Amino Acid Substitutions in a Minibinder for a DUF6471 Protein

The target is a DUF6471 domain-containing protein from Cellvibrionaceae, possibly a single domain of it: MSERYKDPVMQEVIRRTIRAAMVEENIGYRELSDRLAKAGVQQKESTLRTKISTGIMTSSLFLHLLHATKVRTLDMAALMMKYQNLSDEIMDD

The starting design is a helical minibinder of 90 residues: MSKKLKKIEKEVKKEVEEALKEEGGIPEEEIEAFKELMSELIEELKNMSIKEFIKYIKKIIKILKKRGVPNEKAFAAGFEAALEVLEKNQ

Structure prediction before any mutation:
């Protein structure tokens, strides 16, 4: 998390994306950890649970998670609609 | 990492651990994983003001509390503990 951009709303969108992909692939965090390890990405089950539950992760890990959960496409219009809806609900400055 | 930032990080990790233990039912390895995540986040103070970072943490807490998903109460408590330390150093 050395990026300057910090966006908790987008982090929630990331969480929902990976959680939905896990449901679709019918896998838990243990199997996800195992798949990442086979691809050379070492992430303990507890670490994945924390990062996915908070949506706080590197862009590289996000892409590896999409690959590990067999997501082939992202519907950016749907993602940005969720982003906008969440932003409207928690509009606090 | 500056000495001031290291002190903030150390205090945050200590308070986060205490808050997560008070919640109960959280495996020790998940507590350690959250402490490491917090360490990574605290490094962002090199790139942003503590005031901006506090706003970021407050938004995370609000989002976590909005969803009634298991384990989010514990993570919210962890971020709240971190927030208290950060506000003392503002």
């Amino acid at each position: 998390m050395s990026e300057r951009y910090k966006d908790p709303v987008m982090q929630e969108v990331i969480r929902r994306t990976i959680r939905a992909a896990m449901v679709e692939e019918n896998i838990g965090y243990r199997e996800l950890s195992d798949r990442l390890a086979k691809a050379g990405v070492q992430q303990k089950e507890s670490t994945l649970r924390t990062k996915i539950s908070t949506g706080i992760m590197t862009s590289s890990l996000f892409l590896h998670l999409l690959h590990a959960t067999k997501v082939r496409t992202l519907d950016m219009a749907a993602l940005m609609m969720k982003y906008q809806n969440l932003s409207d609900e928690i509009m606090d400055d | 990492m500056s000495k001031k930032l290291k002190k903030i990080e150390k205090e945050v990790k200590k308070e986060v651990e205490e808050a997560l233990k008070e919640e109960g039912g959280i495996p020790e390895e998940e507590i350690e994983a959250f402490k490491e995540l917090m360490s990574e986040l605290i490094e962002e103070l090199k790139n942003m003001s503590i005031k901006e970072f506090i706003k970021y943490i407050k938004k995370i807490i609000k989002i976590l509390k909005k969803r009634g998903v298991p384990n989010e109460k514990a993570f919210a408590a962890g971020f709240e503990a971190a927030l208290e330390v950060l506000e003392k150093n503002q």

The site on the target includes a charged N-terminal loop, a helical stretch from Pro8 to Arg19, a patch from Ser46 to Ile56, and Glu89 and Ile90 near the C-terminus. The binder faces it with its second, third and fourth helices. All structures and binding effects here are computed, and none is measured. Each mutant is made from the best design so far and compared with it.

The first mutant is Leu37Tyr/Lys66His/Phe79Trp. Leu37 rests against target Thr50, Thr54 and Ile56, Lys66 forms a salt bridge with target Glu89, and Phe79 grazes target Thr54 and Ile56. Predicted binding is much weaker, and the model cannot place the binder reliably. Larger rings may crowd the patch, and histidine probably forfeits the salt bridge, but these effects cannot be separated.

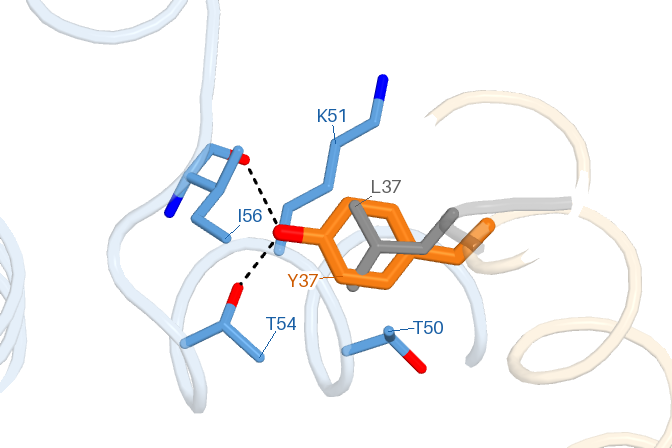
Leu37Tyr beside target Thr50, Lys51, Thr54 and Ile56, with the old side chain gray, the new one orange and the target's residues blue. Only one of the repeated predictions is pictured each time, with dashes for its possible hydrogen bonds; the text counts only contacts that most of the models share.

Glu44Asp shortens a side chain in the second helix that touches target Ser2 and hydrogen-bonds to its backbone. This is predicted to improve binding, and the mutant becomes the best design so far. Asp44 lies against target Arg4 and Lys6 and forms a salt bridge with the lysine, while binder Glu72 and Phe79 gain contacts elsewhere. The shorter acid seems better placed to use the loop's positive charge.

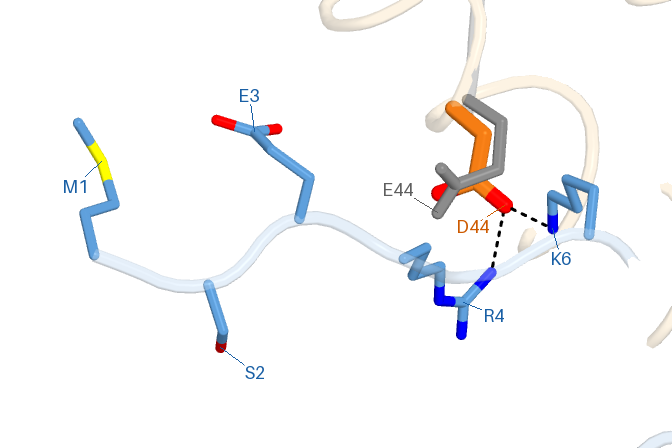
Glu44Asp with target Ser2, Arg4 and Lys6.

In Glu40Arg/Leu64Met/Glu72Phe, the first two positions only brush target Arg4 and Ser53, respectively, whereas loop residue Glu72 touches target Ser53 and pairs with target Arg15. The mutant is far less likely to bind, by the model, and has no dependable pose. Losing that pair, or bringing an arginine near target Arg4, could be responsible.

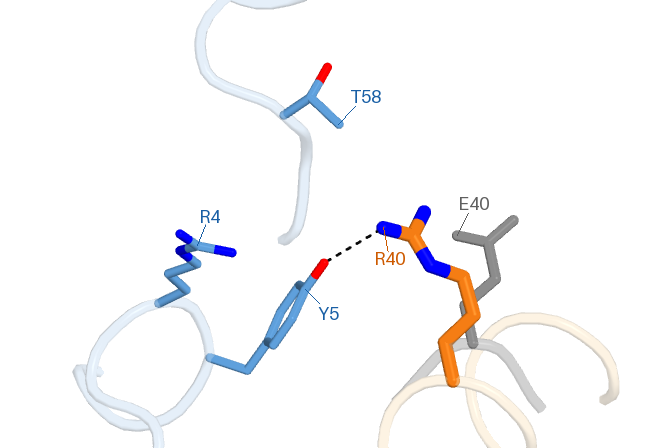
Glu40Arg near target Arg4, Tyr5 and Thr58.

Ile42Pro/Glu72Phe replaces the same glutamate along with an isoleucine that makes no lasting target contact. Predicted binding is again much weaker, with no credible complex. The shared substitution casts suspicion on Phe72, although proline, which lacks a backbone amide hydrogen, could independently disrupt the second helix.

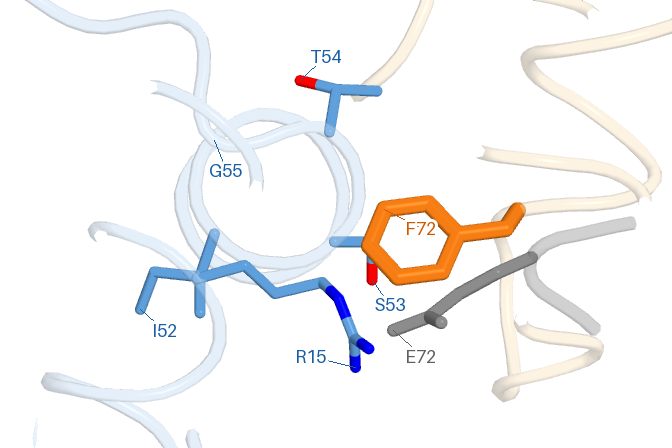
Glu72Phe, overlaid on the earlier design's pose, near target Arg15, Ser53 and Thr54.

Leu41Phe/Asp44Phe/Lys66Gln alters the leucine touching target Ile56 and the residues paired with target Lys6 and Glu89. The combination is predicted to impair binding severely, leaving the binder's position uncertain. Neither salt bridge can form with these neutral replacements, and the added rings may also fit poorly.

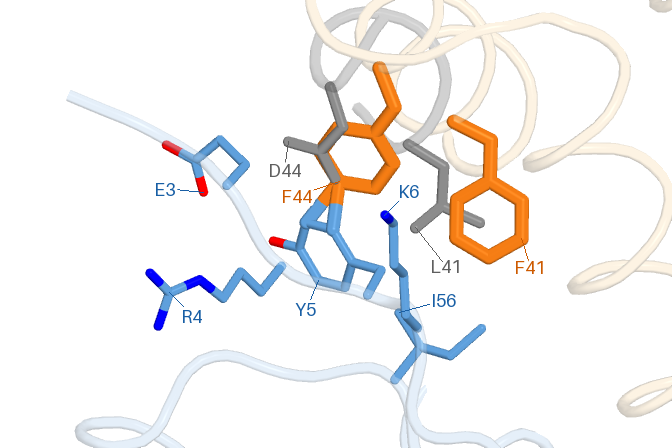
Asp44Phe and Leu41Phe with target Arg4, Lys6 and Ile56.

Leu41Phe/Tyr56Val/Ile63Gln combines that leucine substitution with changes in the third helix. Tyr56 lies against target Lys6, Pro8 and Gln11 and hydrogen-bonds to the glutamine, while Ile63 touches target Pro8, Glu12 and Ile90. Predicted binding is far weaker, and no convincing pose emerges. A small valine and a polar glutamine plausibly remove much of the nonpolar cover around target Pro8.

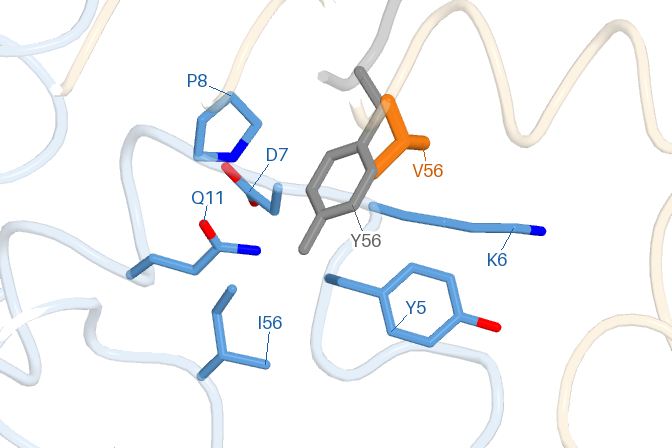
Tyr56Val with target Lys6, Pro8 and Gln11.

Tyr56Met changes that tyrosine alone, and the mutant is less likely to bind, by the model. Met56 still touches target Lys6 and Pro8 but loses target Gln11, and binder Met48 and Glu72 also lose contacts. Nonpolar bulk apparently cannot replace a ring bearing a well-placed hydroxyl.

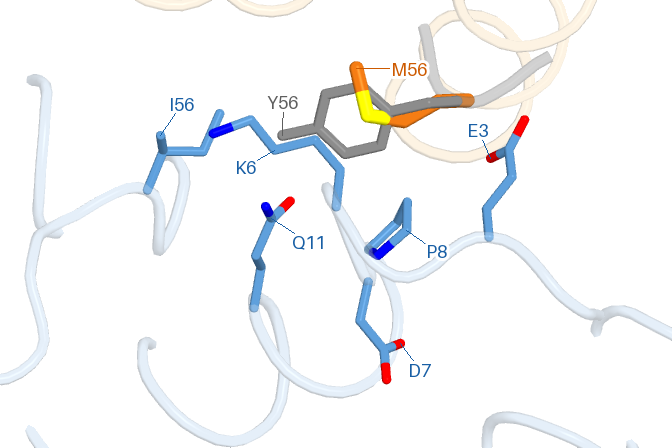
Tyr56Met with target Lys6, Pro8 and Gln11.

In Glu30Asp/Lys59Leu, the glutamate touches target Ser46 and pairs with target Arg49, and the lysine rests on target Pro8. Predicted binding is stronger, so both substitutions are carried forward. Asp30 keeps the salt bridge, and binder Glu29 now pairs with the same arginine. Leu59 stays on the proline, joined by binder Ile60, and binder Arg67 pairs with target Glu12. Leucine may suit the nonpolar proline ring better, but neither substitution can be credited alone.

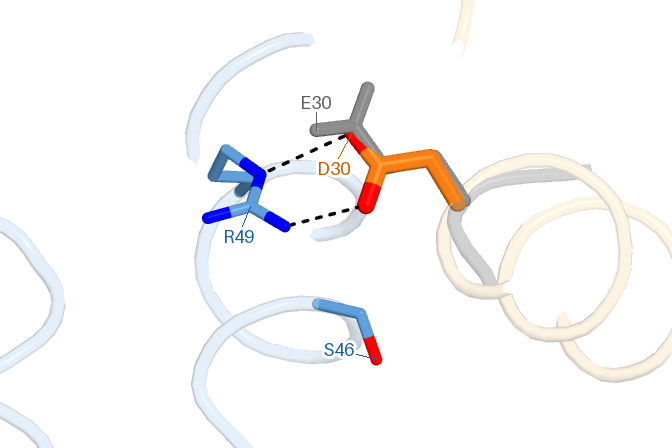
Glu30Asp with target Ser46 and Arg49.

Glu29Gly/Asp44Glu/Tyr56Trp changes the glutamate contacting target Ser46 and Arg49, the aspartate paired with target Lys6, and the tyrosine bonded to target Gln11. It is predicted to impair binding. Gly29 loses its salt bridge, Glu44 switches to target Arg4, and Trp56 gives up target Gln11 for a hydrogen bond to the backbone of target Tyr5. The new contacts seem not to repay those lost, and glycine may also loosen the helix.

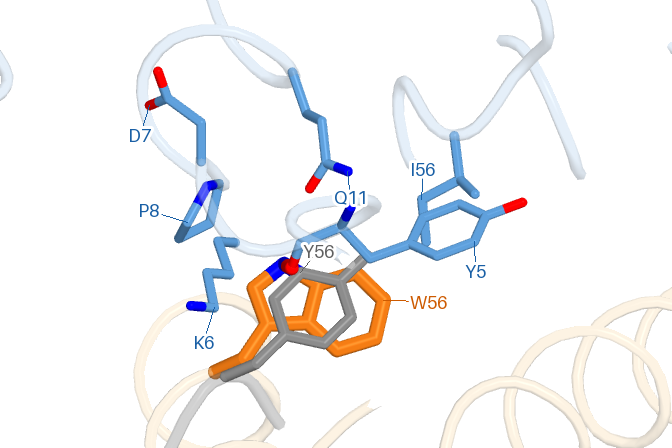
Tyr56Trp with target Tyr5, Lys6, Pro8 and Gln11.

Asn47Leu replaces a residue late in the second helix that has no persistent target contact. Predicted binding is essentially unchanged, and the substitution is not kept. Leu47 touches target Arg4, and their backbones form a hydrogen bond, so added contact need not bring a predicted gain.

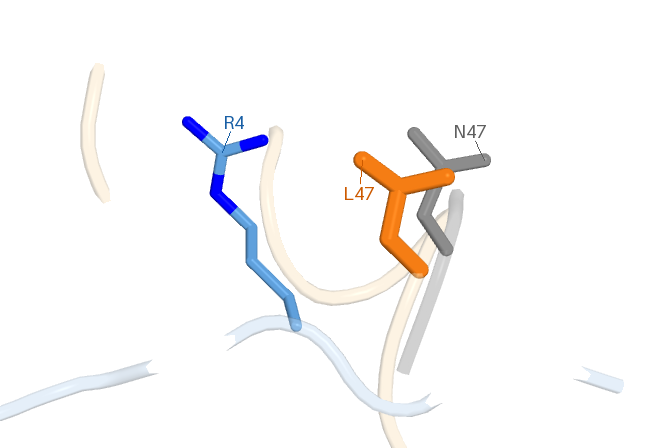
Asn47Leu beside target Arg4.

Asp44Ala/Leu59Ile changes the residues meeting target Lys6 and Pro8, respectively. Predicted binding is weaker. Ala44 only skims target Tyr5, and although Ile59 still touches the proline, binder Ile60 no longer does. The missing salt bridge is a likely cost, though the isoleucine may contribute.

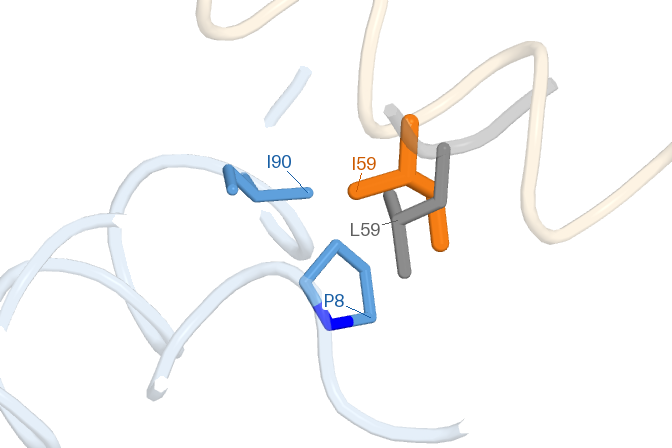
Leu59Ile with target Pro8 and Ile90.

Asp30Pro/Phe79Glu replaces the aspartate paired with target Arg49 and the ring lying against target Thr54. By the model, the mutant is much less likely to bind, and it has no reliable pose. Proline cannot keep the salt bridge, and glutamate puts a charge where nonpolar packing was, so either could do harm.

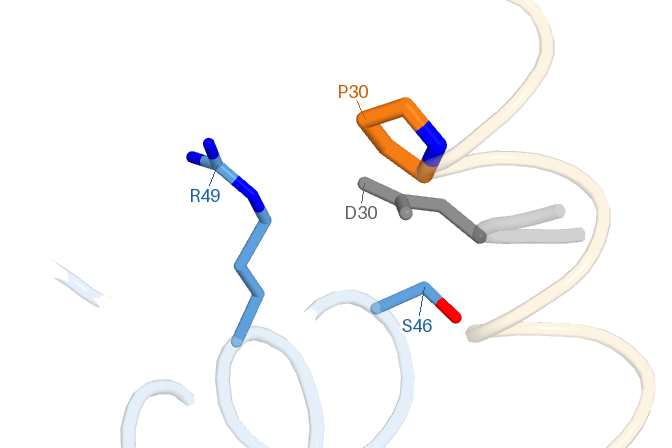
Asp30Pro with target Ser46 and Arg49.

Phe75Tyr adds a hydroxyl to a ring in the fourth helix that rests on target Thr50 and Ser53. It is predicted to improve binding and joins the best design so far. Tyr75 keeps those contacts and also reaches target Thr54. A ring with a polar tip probably suits these hydroxyl-bearing residues, although no new hydrogen bond is evident.

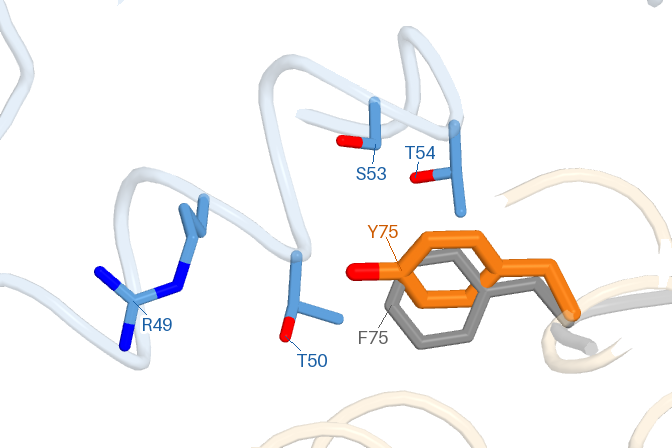
Phe75Tyr with target Thr50, Ser53 and Thr54.

In Asp30Glu/Leu59Ile, the aspartate contacts target Ser46 and Arg49, and the leucine covers target Pro8. The mutant is less likely to bind, by the model. Glu30 still touches the arginine, but neither it nor binder Glu29 forms a salt bridge there. Ile59 stays on the proline, while binder Ile60 again loses it. Side-chain length and branching may both matter, even when charge and hydrophobicity are preserved.

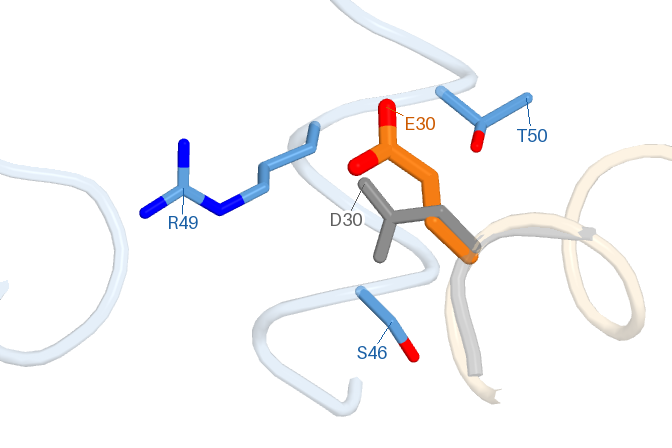
Asp30Glu with target Ser46, Arg49 and Thr50.

Glu22Lys/Ile26Val/Ala74His alters the first helix, the following loop and the fourth helix, at positions without regular target contact. Predicted binding is stronger, and all three substitutions are retained. The new residues make no regular contact either, though binder Glu52 now touches target Glu3. The contacts do not explain this gain.

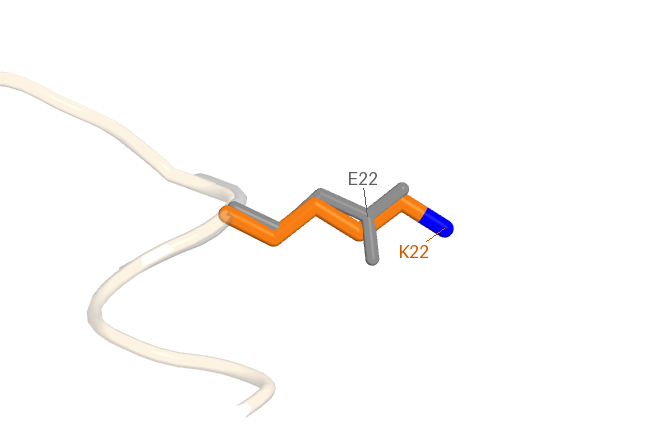
Glu22Lys, with no target residue close enough to be drawn.

Asp30Tyr/Tyr56Thr/Phe79Thr replaces the residues that pair with target Arg49, hydrogen-bond to target Gln11 and lean on target Thr54. This is predicted to impair binding greatly, and the model settles on no trustworthy arrangement. Losing a charge and the rings at 56 and 79 probably weakens several parts of the interface at once.

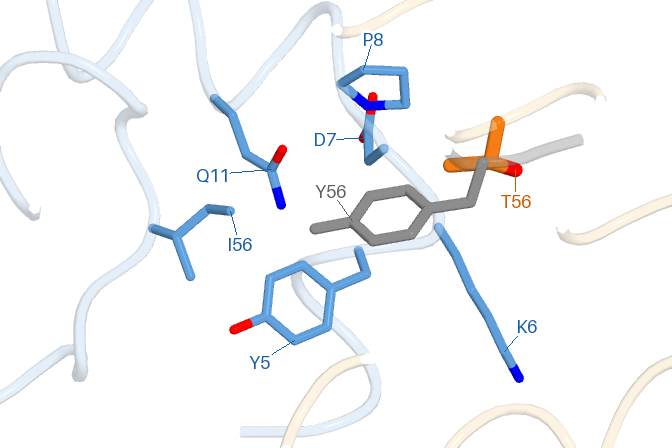
Tyr56Thr with target Lys6, Pro8 and Gln11.

Phe34Tyr adds a hydroxyl to a ring in the second helix that lies against target Thr50. Predicted binding is weaker. Tyr34 hardly reaches the threonine, and binder Phe79 loses target Thr54. The hydroxyl that is favored at position 75 seems here to disturb the packing.

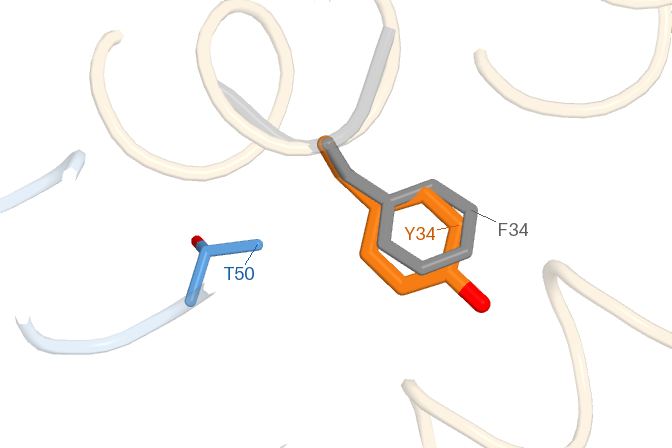
Phe34Tyr beside target Thr50.

The best design overall carries Glu22Lys/Ile26Val/Glu30Asp/Glu44Asp/Lys59Leu/Ala74His/Phe75Tyr. It has a confidently modelled interface and much stronger predicted binding than the starting design.

Its sequence is: MSKKLKKIEKEVKKEVEEALKKEGGVPEEDIEAFKELMSELIEDLKNMSIKEFIKYIKLIIKILKKRGVPNEKHYAAGFEAALEVLEKNQ

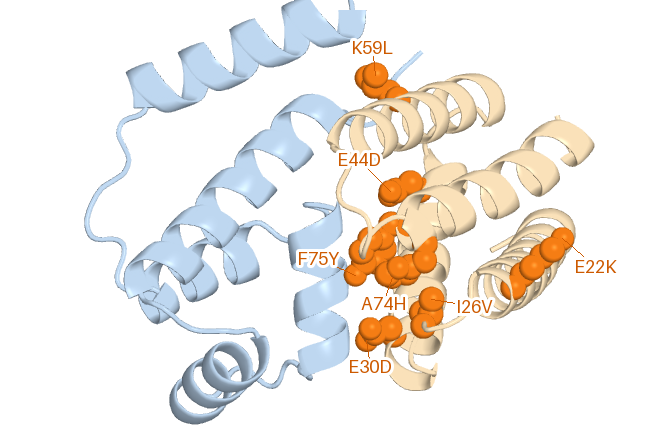
The final complex, with the target pale blue, the binder pale orange and side chains that differ from the start as orange spheres.

Against this target, the predictions favor nonpolar packing bordered by matched charges. Binder Phe34, Leu37, Leu41, Tyr75 and Phe79 cover the patch from target Thr50 to Ile56, with tyrosine preferred at 75 and phenylalanine at 34. Binder Leu59, Ile60 and Ile63 surround target Pro8, alongside Tyr56, which also hydrogen-bonds to target Gln11. Short acids at binder positions 30 and 44 meet target Arg49 and the basic N-terminal loop, respectively, and binder Glu72 pairs with target Arg15 and Arg19. Basic binder residues at 66 and 67 complement target Glu89 and Glu12.

The predictions argue against replacing binder Tyr56, lengthening Asp44 or adding a hydroxyl to Phe34. They also disfavor removing salt bridges, enlarging Leu37 or Leu41, replacing Phe79, and putting proline into the second helix, although these cautions rest on mutants with several substitutions and are less certain for any one position.